Side-chain changes in a nanobody against a Cytophagales antitoxin protein

The target is an antitoxin Xre/MbcA/ParS-like toxin-binding domain-containing protein from Cytophagales, or possibly one domain of it: MKTNQQLAPQLTGLRAKRPVQIKPNGLDARLNQLAQQLGVTLKELAPLLQLSESTLHRLRRQNALSGPTAERVELLQQAIQHGLRVYAGNEQALRDWLRYPLGELDGRTPLQTLTTIAGFTQVNDVLGRIEHGIFY

The binder is a nanobody of 114 residues, which starts as: QVQLVETGGGLVQPGGSLRLSCTASGFPFSLFRMTWYRQAPGKQRELVAVISPTGDSTNYTDSVRGRFTISRDNTKNMVYLQMNSLKPEDTAVYYCNVYDGDSWGQGTQVTVSS

Predicted structure:
């Protein structure tokens, strides 16, 4: 049985720092789970992370994320967990909602909206209103 | 096309009860917050109650809290409003809608009068 080799944890959040990956294929598992929860291919995941396909491919081979990309992955994961709370863990309901055009988003879908930096805030605000029943 | 059909209104004495029903179609009902609104003569339409997509979370305007209960049945695409301890100021046409929706049904008249 092969021992999991672990380098000293890399500090995140600063652009000058280089992350050091801990687990074999850890990034692939995270990205595949993200894609499955959103109902997208890895090709379609790239714009949600503000990446080209080639950059995503390179990061997967390196099994590591830089600071800005790691932050975007975390935000997207948080939006998914927020949506799963709204839909009581029903992943298919979340995928269906992500693809439905909303008036609150000027006719865009939540998935389309998540391709922009401002879009994370907009989608989470909609989910918060759904979750908490807030009046306007 | 969104369609909303409200039923169950009527004339009732103060202190009485009514149960309103709403049948919804033309959209994925179980994915959306549903609301009841009301409009009294000469007034703007106001929110009364809201219910989350799963039915686990509800909220009410202050004037009806503790007297009205919103519920839903996602298998039947229906929303309900149980109205207890009715007061003359509850007199209005009641409408259901998706939250922030712009398609409206005919509504159902509730009249509370001695």
């Amino acid at each position: 049985m092969k021992t999991n080799q672990q380098l000293a944890p890399q500090l995140t959040g600063l652009r000058a720092k280089r992350p050091v990956q801990i687990k074999p294929n850890g990034l692939d598992a995270r990205l595949n789970q993200l894609a499955q929860q959103l109902g997208v291919t890895l090709k379609e995941l790239a714009p949600l992370l503000q990446l080209s396909e080639s950059t995503l491919h390179r990061l997967r081979r390196q099994n590591a994320l830089s600071g800005p990309t790691a932050e975007r992955v975390e935000l997207l994961q948080q939006a998914i967990q927020h949506g799963l709370r709204v839909y009581a863990g029903n992943e298919q309901a979340l995928r269906d909602w992500l693809r439905y055009p909303l008036g609150e988003l000027d006719g865009r879908t939540p998935l389309q909206t998540l391709t922009t930096i401002a879009g994370f805030t907009q989608v989470n605000d909609v989910l918060g209103r759904i979750e908490h029943g807030i009046f306007y | 096309q969104v369609q909303l059909v409200e039923t169950g209104g009527g004339l009732v004495q103060p202190g009485g009860s009514l149960r309103l029903s709403c049948t919804a179609s033309g959209f994925p009902f179980s994915l959306f917050r549903m609301t009841w609104y009301r409009q009294a003569p000469g007034k703007q339409r106001e929110l009364v109650a809201v219910i989350s997509p799963t039915g686990d979370s509800t909220n009410y305007t202050d004037s009806v809290r503790g007297r009205f209960t919103i519920s839903r049945d996602n298998t039947k695409n229906m929303v309900y409003l149980q109205m207890n301890s009715l007061k003359p100021e509850d007199t209005a046409v009641y409408y259901c809608n998706v939250y922030d929706g712009d398609s409206w049904g005919q509504g159902t008249q509730v009249t509370v009068s001695s």

The site combines helical target residues, including Tyr87, Trp97 and Ile130, with loop residues such as Tyr100, Glu104 and Phe135. The nanobody meets it with its three binding loops, CDR1, CDR2 and CDR3, and with framework residue Leu47. Numbering runs sequentially along each chain and follows no antibody scheme. All structures and binding outcomes here are computed, not measured. Each mutant is made from the best design so far and compared with it.

The first mutant changes leucine 31 to asparagine in CDR1 and serine 52 to valine in CDR2. Leu31 lies against the target's Tyr87, Ala93, Asp96 and Trp97, and its backbone hydrogen-bonds to Tyr87; Ser52 grazes the target's Ile130. When these mutations are introduced, predicted binding declines sharply, and no reliable complex emerges. A polar amide may suit the largely hydrophobic patch poorly, but the two effects cannot be separated.

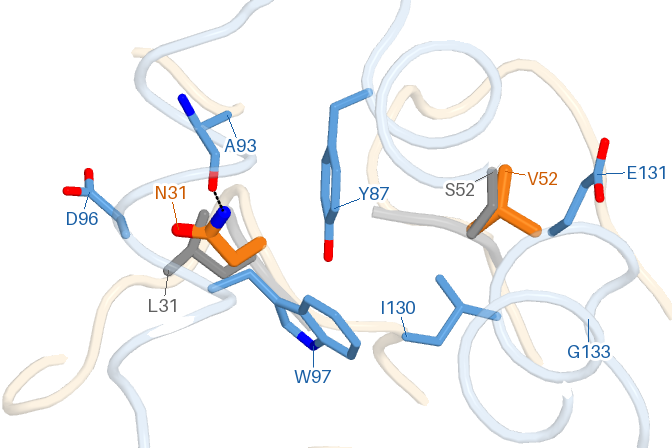
Leucine 31 to asparagine and serine 52 to valine near the target's Tyr87, Trp97 and Ile130, with old side chains gray, new ones orange and target residues blue. The close-ups each come from a single predicted structure, whose polar contacts are dashed; the discussion ignores those that don't recur across predictions.

The next mutation is proline 53 to tryptophan in CDR2, where the proline rests against the target's Tyr87 and Ile130. With tryptophan, predicted affinity falls steeply. The binder can no longer be placed with confidence, perhaps because a large indole cannot reproduce the fit of the compact proline ring.

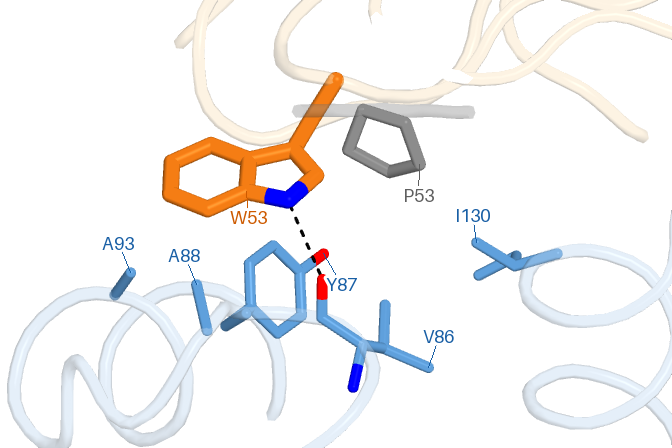
Proline 53 to tryptophan, with the target's Tyr87 and Ile130.

Phenylalanine 32 to glutamine in CDR1 is paired with valine 50 to aspartate in CDR2. Phe32 contacts the target's Tyr100 and Leu102, and Val50 its Phe135. The change greatly helps predicted binding, and this mutant becomes the best design so far. Gln32 only brushes Tyr100, while Asp50 stays against Phe135. The binder's Arg33, already hydrogen-bonded to the backbone of the target's Arg129, adds bonds to the backbone of Ile130 and Glu131 and a contact with His132. The new carboxylate may help position this arginine, though the pair alone cannot establish that.

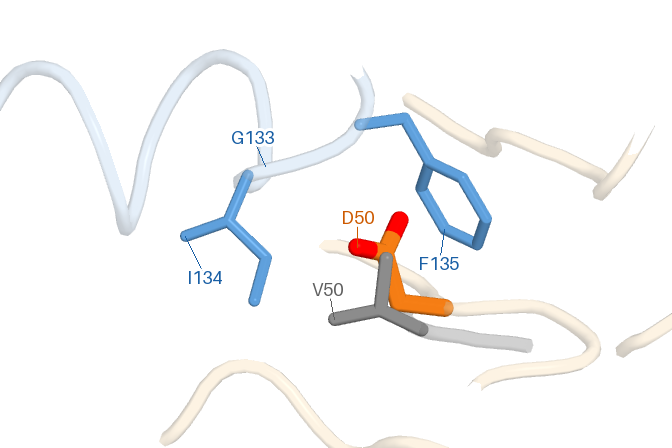
Valine 50 to aspartate, with the target's Gly133, Ile134 and Phe135.

Leucine 31 to isoleucine is tried with threonine 54 to valine in CDR2. Leu31 occupies the patch around the target's Trp97, and Thr54 touches its Tyr87. When both mutations are introduced, predicted binding holds about steady, and neither is kept. Ile31 retains the leucine's contacts and reaches the target's Tyr100, while Val54 still meets Tyr87. The binder's Arg33 loses its bond to Arg129, but its Asp100 leaves the like-charged Glu104 of the target. Similar size probably makes these replacements tolerable.

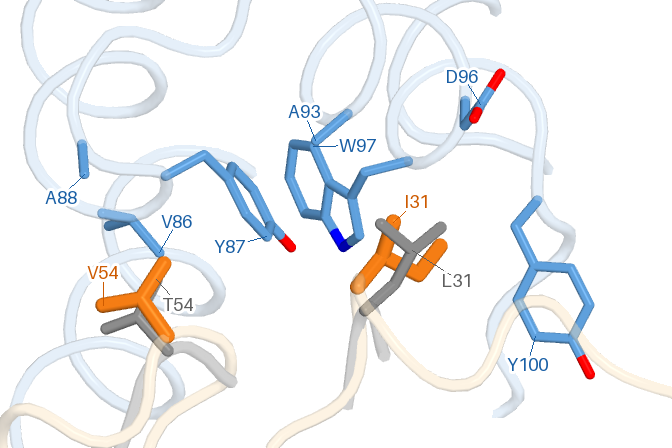
Leucine 31 to isoleucine and threonine 54 to valine, with the target's Tyr87, Trp97 and Tyr100.

In CDR3, the next mutation is tyrosine 99 to tryptophan; the tyrosine now lies against the target's Ile134. With tryptophan, predicted affinity rises, and the mutation joins Gln32 and Asp50 in the best design so far. Trp99 keeps the Ile134 contact, and the binder's Asp100 moves away from the target's Glu104. The broader ring may cover the isoleucine better. Charge relief is a less convincing explanation, since the previous mutant had it without a net gain.

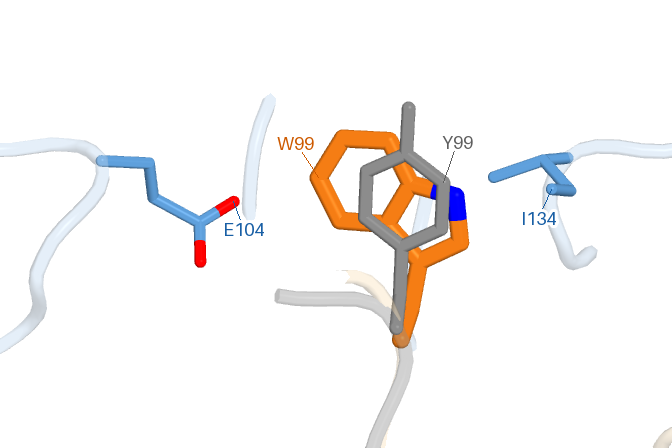
Tyrosine 99 to tryptophan, with the target's Glu104 and Ile134.

Proline 28 to leucine alters a CDR1 residue that sits against the target's Tyr100. The change badly hurts predicted binding. Leu28 still touches Tyr100, but the binder's Asp50 and Asn59 shift from the target's Phe135 to Tyr136, which Leu47 also picks up. Proline restricts the backbone, so removing it may alter the loop and the seating of the whole binder.

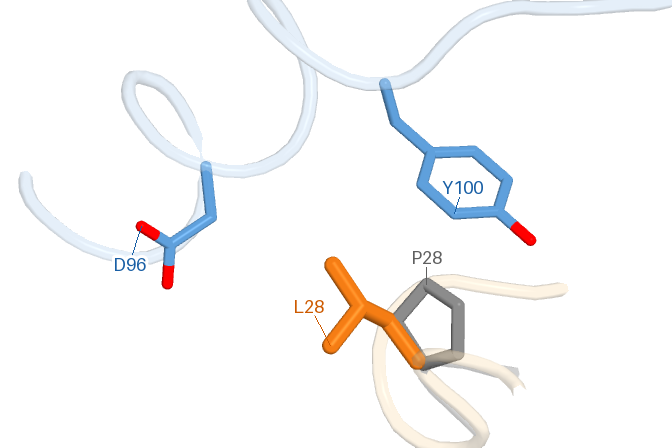
Proline 28 to leucine, with the target's Asp96 and Tyr100.

Leucine 31 to tyrosine is combined with proline 53 to phenylalanine. Both original residues contact the target's Tyr87, with Leu31 also reaching Trp97 and Pro53 reaching Ile130. When the aromatic pair is introduced, predicted binding declines sharply. The model finds no dependable arrangement of the complex. Either ring, or both, may crowd the space around Tyr87.

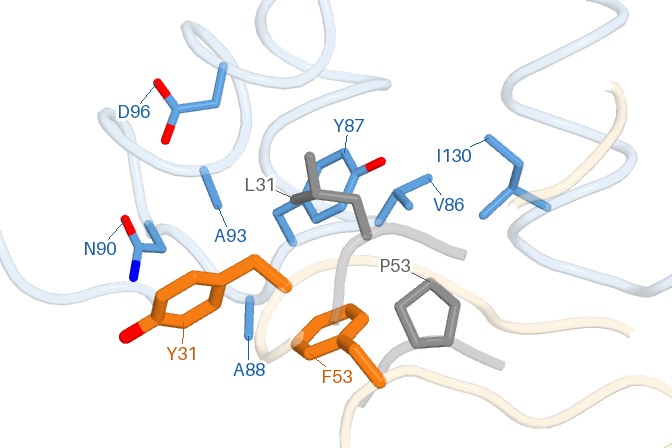
Leucine 31 to tyrosine and proline 53 to phenylalanine, with the target's Tyr87, Asp96 and Ile130.

Another mutant changes arginine 33 to lysine in CDR1 and tryptophan 99 to phenylalanine. Arg33 hydrogen-bonds to the target backbone at Arg129, Ile130 and Glu131, and Trp99 covers Ile134. With these mutations, predicted affinity falls a long way. Lys33 keeps only the bond to Arg129, and Phe99 leaves Ile134, just skimming the target's Glu104. Lysine preserves the charge but lacks arginine's broad array of hydrogen-bond donors; the smaller ring at 99 may share the blame.

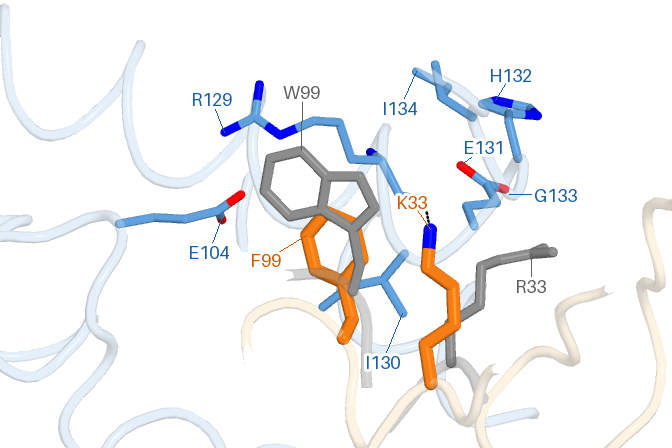
Arginine 33 to lysine and tryptophan 99 to phenylalanine, with the target's Glu104 and Arg129 through Ile134.

Arginine 33 to threonine comes next, together with aspartate 50 to threonine. Arg33 runs along the target from Arg129 to Gly133, and Asp50 touches its Phe135. The change is very damaging to predicted binding. Thr33 scarcely reaches Ile130, Thr50 moves to Ile134, and the binder's Asn59 loses its hydrogen bond to the backbone of the target's His132. Threonine seems too short to replace arginine, although position 50 may also contribute.

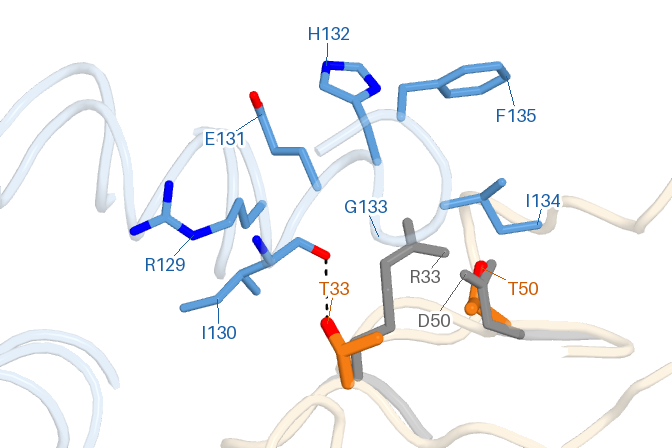
Arginine 33 to threonine and aspartate 50 to threonine, with the target's Arg129 through Phe135.

Leucine 31 to tyrosine is now paired with serine 52 to arginine. Leu31 fills its patch beside the target's Tyr87, while Ser52 lightly touches Ile130 and Glu131. When these mutations are introduced, predicted binding declines steeply. Tyr31 keeps its backbone bond to Tyr87 and adds a hydrogen bond to the target's Asp96, but no longer packs against Tyr87, Ala93 or Trp97. Arg52 bonds to the Glu131 backbone, while the binder's Arg33 loses packing with Ile130 and its Asp100 again approaches Glu104. The new hydrogen bonds apparently cannot repay the lost packing.

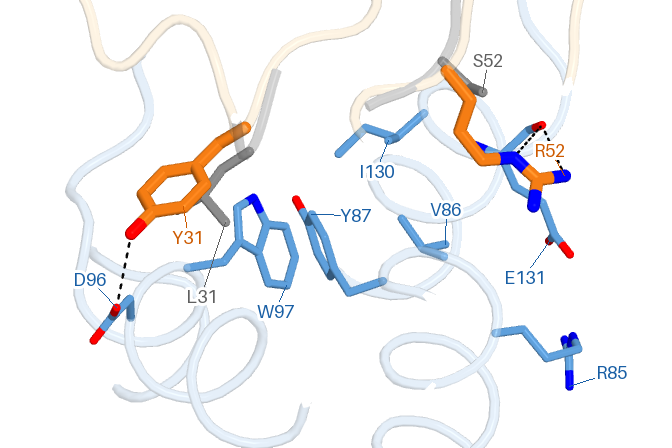
Leucine 31 to tyrosine and serine 52 to arginine, with the target's Tyr87, Asp96, Trp97 and Glu131.

Arginine 33 to glycine removes the side chain that bonds to the target backbone from Arg129 to Glu131. With glycine, predicted affinity falls drastically, and the binder's position becomes uncertain. As a single mutation, this points to the arginine as an anchor, though glycine may also loosen the loop.

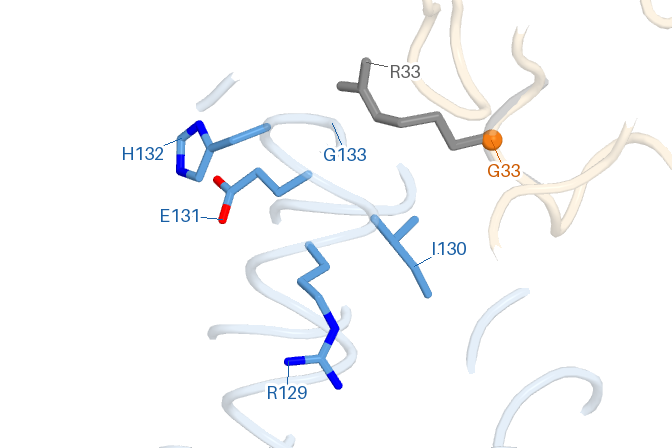
Arginine 33 to glycine, with the target's Arg129 through Gly133.

Glutamine 32 to phenylalanine replaces a residue that only brushes the target's Tyr100. The change helps predicted binding, and Phe32 joins Asp50 and Trp99 in the best design so far. The ring again packs against the target's Tyr100 and Leu102, a natural hydrophobic match, even as the binder's Asp100 returns near Glu104. This suggests that the earlier paired gain came from Asp50, in spite of Gln32.

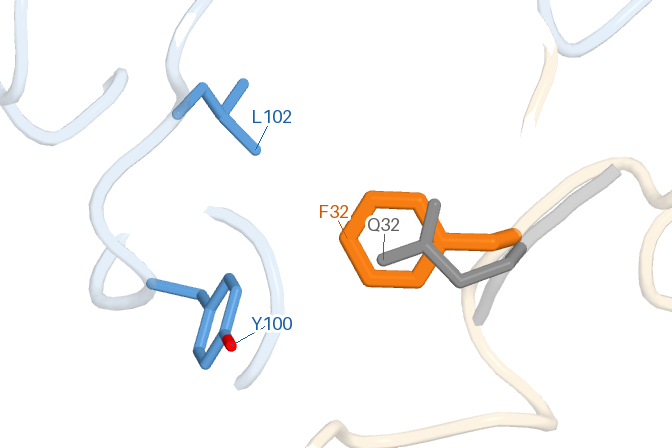
Glutamine 32 to phenylalanine, with the target's Tyr100 and Leu102.

The next mutation is arginine 33 to serine, at the residue lying along the target's Arg129 to Gly133. When serine is introduced, predicted binding declines sharply. Ser33 makes only slight contact with Ile130, and the binder's Leu31 loses packing with Tyr87. Asp50 gains a bond to the target's Ile134 backbone and Trp99 reaches its Val126 and Ile130, but these additions apparently cannot replace the arginine's hydrogen bonds.

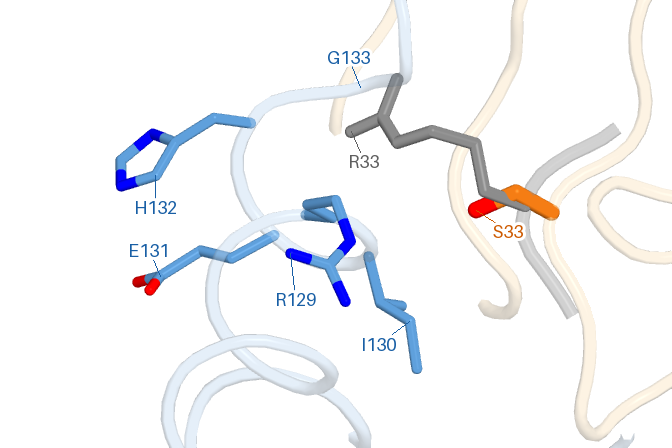
Arginine 33 to serine, with the target's Arg129 through Gly133.

Phenylalanine 32 to valine is combined with asparagine 59 to arginine in CDR2. Phe32 meets the target's Tyr100 and Leu102; Asn59 bonds to its His132 backbone and touches Phe135. With this pair, predicted affinity falls steeply. Val32 makes no lasting contact, whereas Arg59 keeps the asparagine's contacts and adds Gly133. The binder's Arg33 loses its bond to Arg129 and its packing with Ile130. Valine is probably too short, but Arg59 may also disturb Arg33.

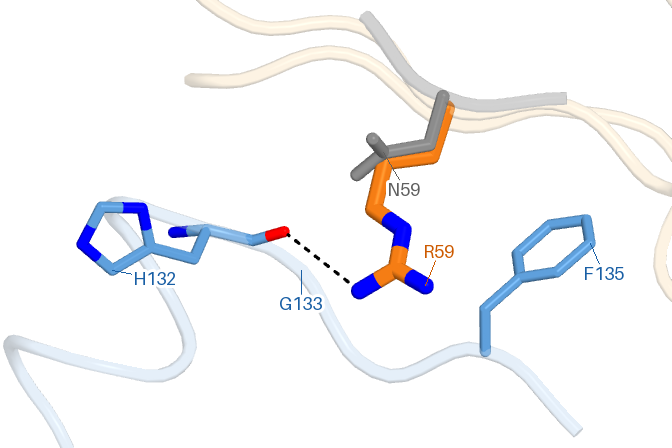
Asparagine 59 to arginine, with the target's His132, Gly133 and Phe135.

Proline 53 to alanine trims the ring that touches the target's Tyr87 and Ile130. The change severely hurts predicted binding. Ala53 keeps Tyr87 but loses Ile130. Since both smaller and larger residues fare poorly, proline's particular shape and backbone constraint probably matter.

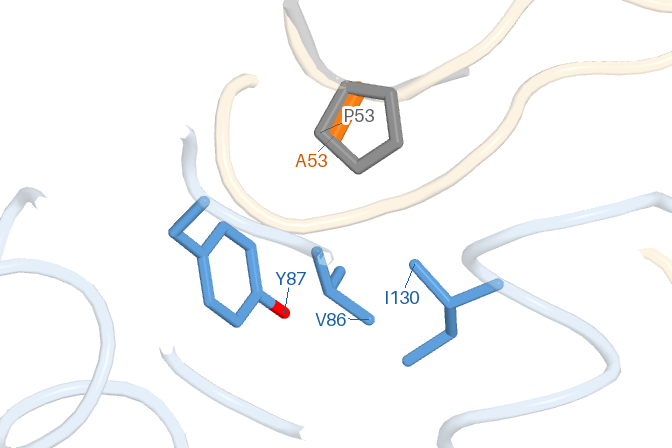
Proline 53 to alanine, with the target's Val86, Tyr87 and Ile130.

Proline 53 to serine puts a hydroxyl at the same contact with the target's Tyr87 and Ile130. When serine is introduced, predicted binding declines sharply, leaving no trustworthy model of the complex. A small polar residue likely supplies neither the ring's nonpolar surface nor its rigidity.

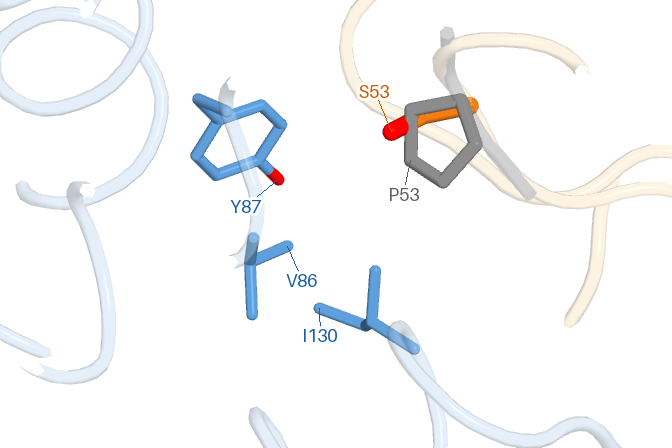
Proline 53 to serine, with the target's Val86, Tyr87 and Ile130.

Phenylalanine 32 to leucine is tried with serine 57 to threonine in CDR2. Phe32 lies against the target's Tyr100 and Leu102, and Ser57 grazes its Glu131. With these mutations, predicted affinity falls markedly. Leu32 loses Leu102 and only skims the target's Trp97 and Tyr100, while Thr57 touches Glu131 as lightly as before. The lost aromatic packing is the likelier cause, although neither mutation is tested alone.

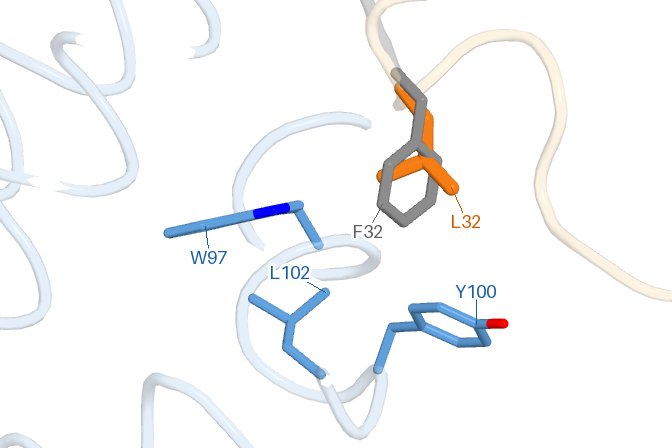
Phenylalanine 32 to leucine, with the target's Trp97, Tyr100 and Leu102.

The best design overall carries valine 50 to aspartate and tyrosine 99 to tryptophan. Its interface is modelled with confidence, and it is predicted to bind far better than the starting nanobody: QVQLVETGGGLVQPGGSLRLSCTASGFPFSLFRMTWYRQAPGKQRELVADISPTGDSTNYTDSVRGRFTISRDNTKNMVYLQMNSLKPEDTAVYYCNVWDGDSWGQGTQVTVSS

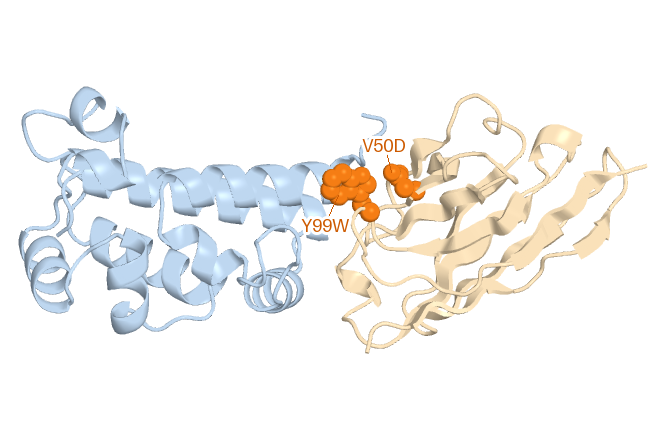
The final complex, with the target pale blue, the binder pale orange and the side chains that differ from the start as orange spheres.

The predictions favor a binder that grips the target backbone from Arg129 to Glu131 with arginine at 33 and surrounds that anchor with well-fitted nonpolar side chains. Position 31 suits leucine or isoleucine against the target's Tyr87, Ala93 and Trp97. Position 32 does best with phenylalanine against its Tyr100 and Leu102, and position 99 with tryptophan, which in the final model touches the target's Glu104, Arg129 and Ile134. Proline is preferred at 28, beside the target's Tyr100, and at 53, against its Tyr87 and Ile130. Aspartate is favored at 50, apparently indirectly, as it has no listed contact with the target in the final model, while the binder's Leu47 and Asn59 cover the target's Phe135.

The predictions argue against shortening Arg33, replacing either proline, or trading hydrophobic packing for new polar contacts. Mutants with asparagine or tyrosine at 31, or valine or leucine at 32, also fare poorly, though each carries a second mutation. The like charges of the binder's Asp100 and the target's Glu104 appear tolerable when the arginine and the packing around it are in place.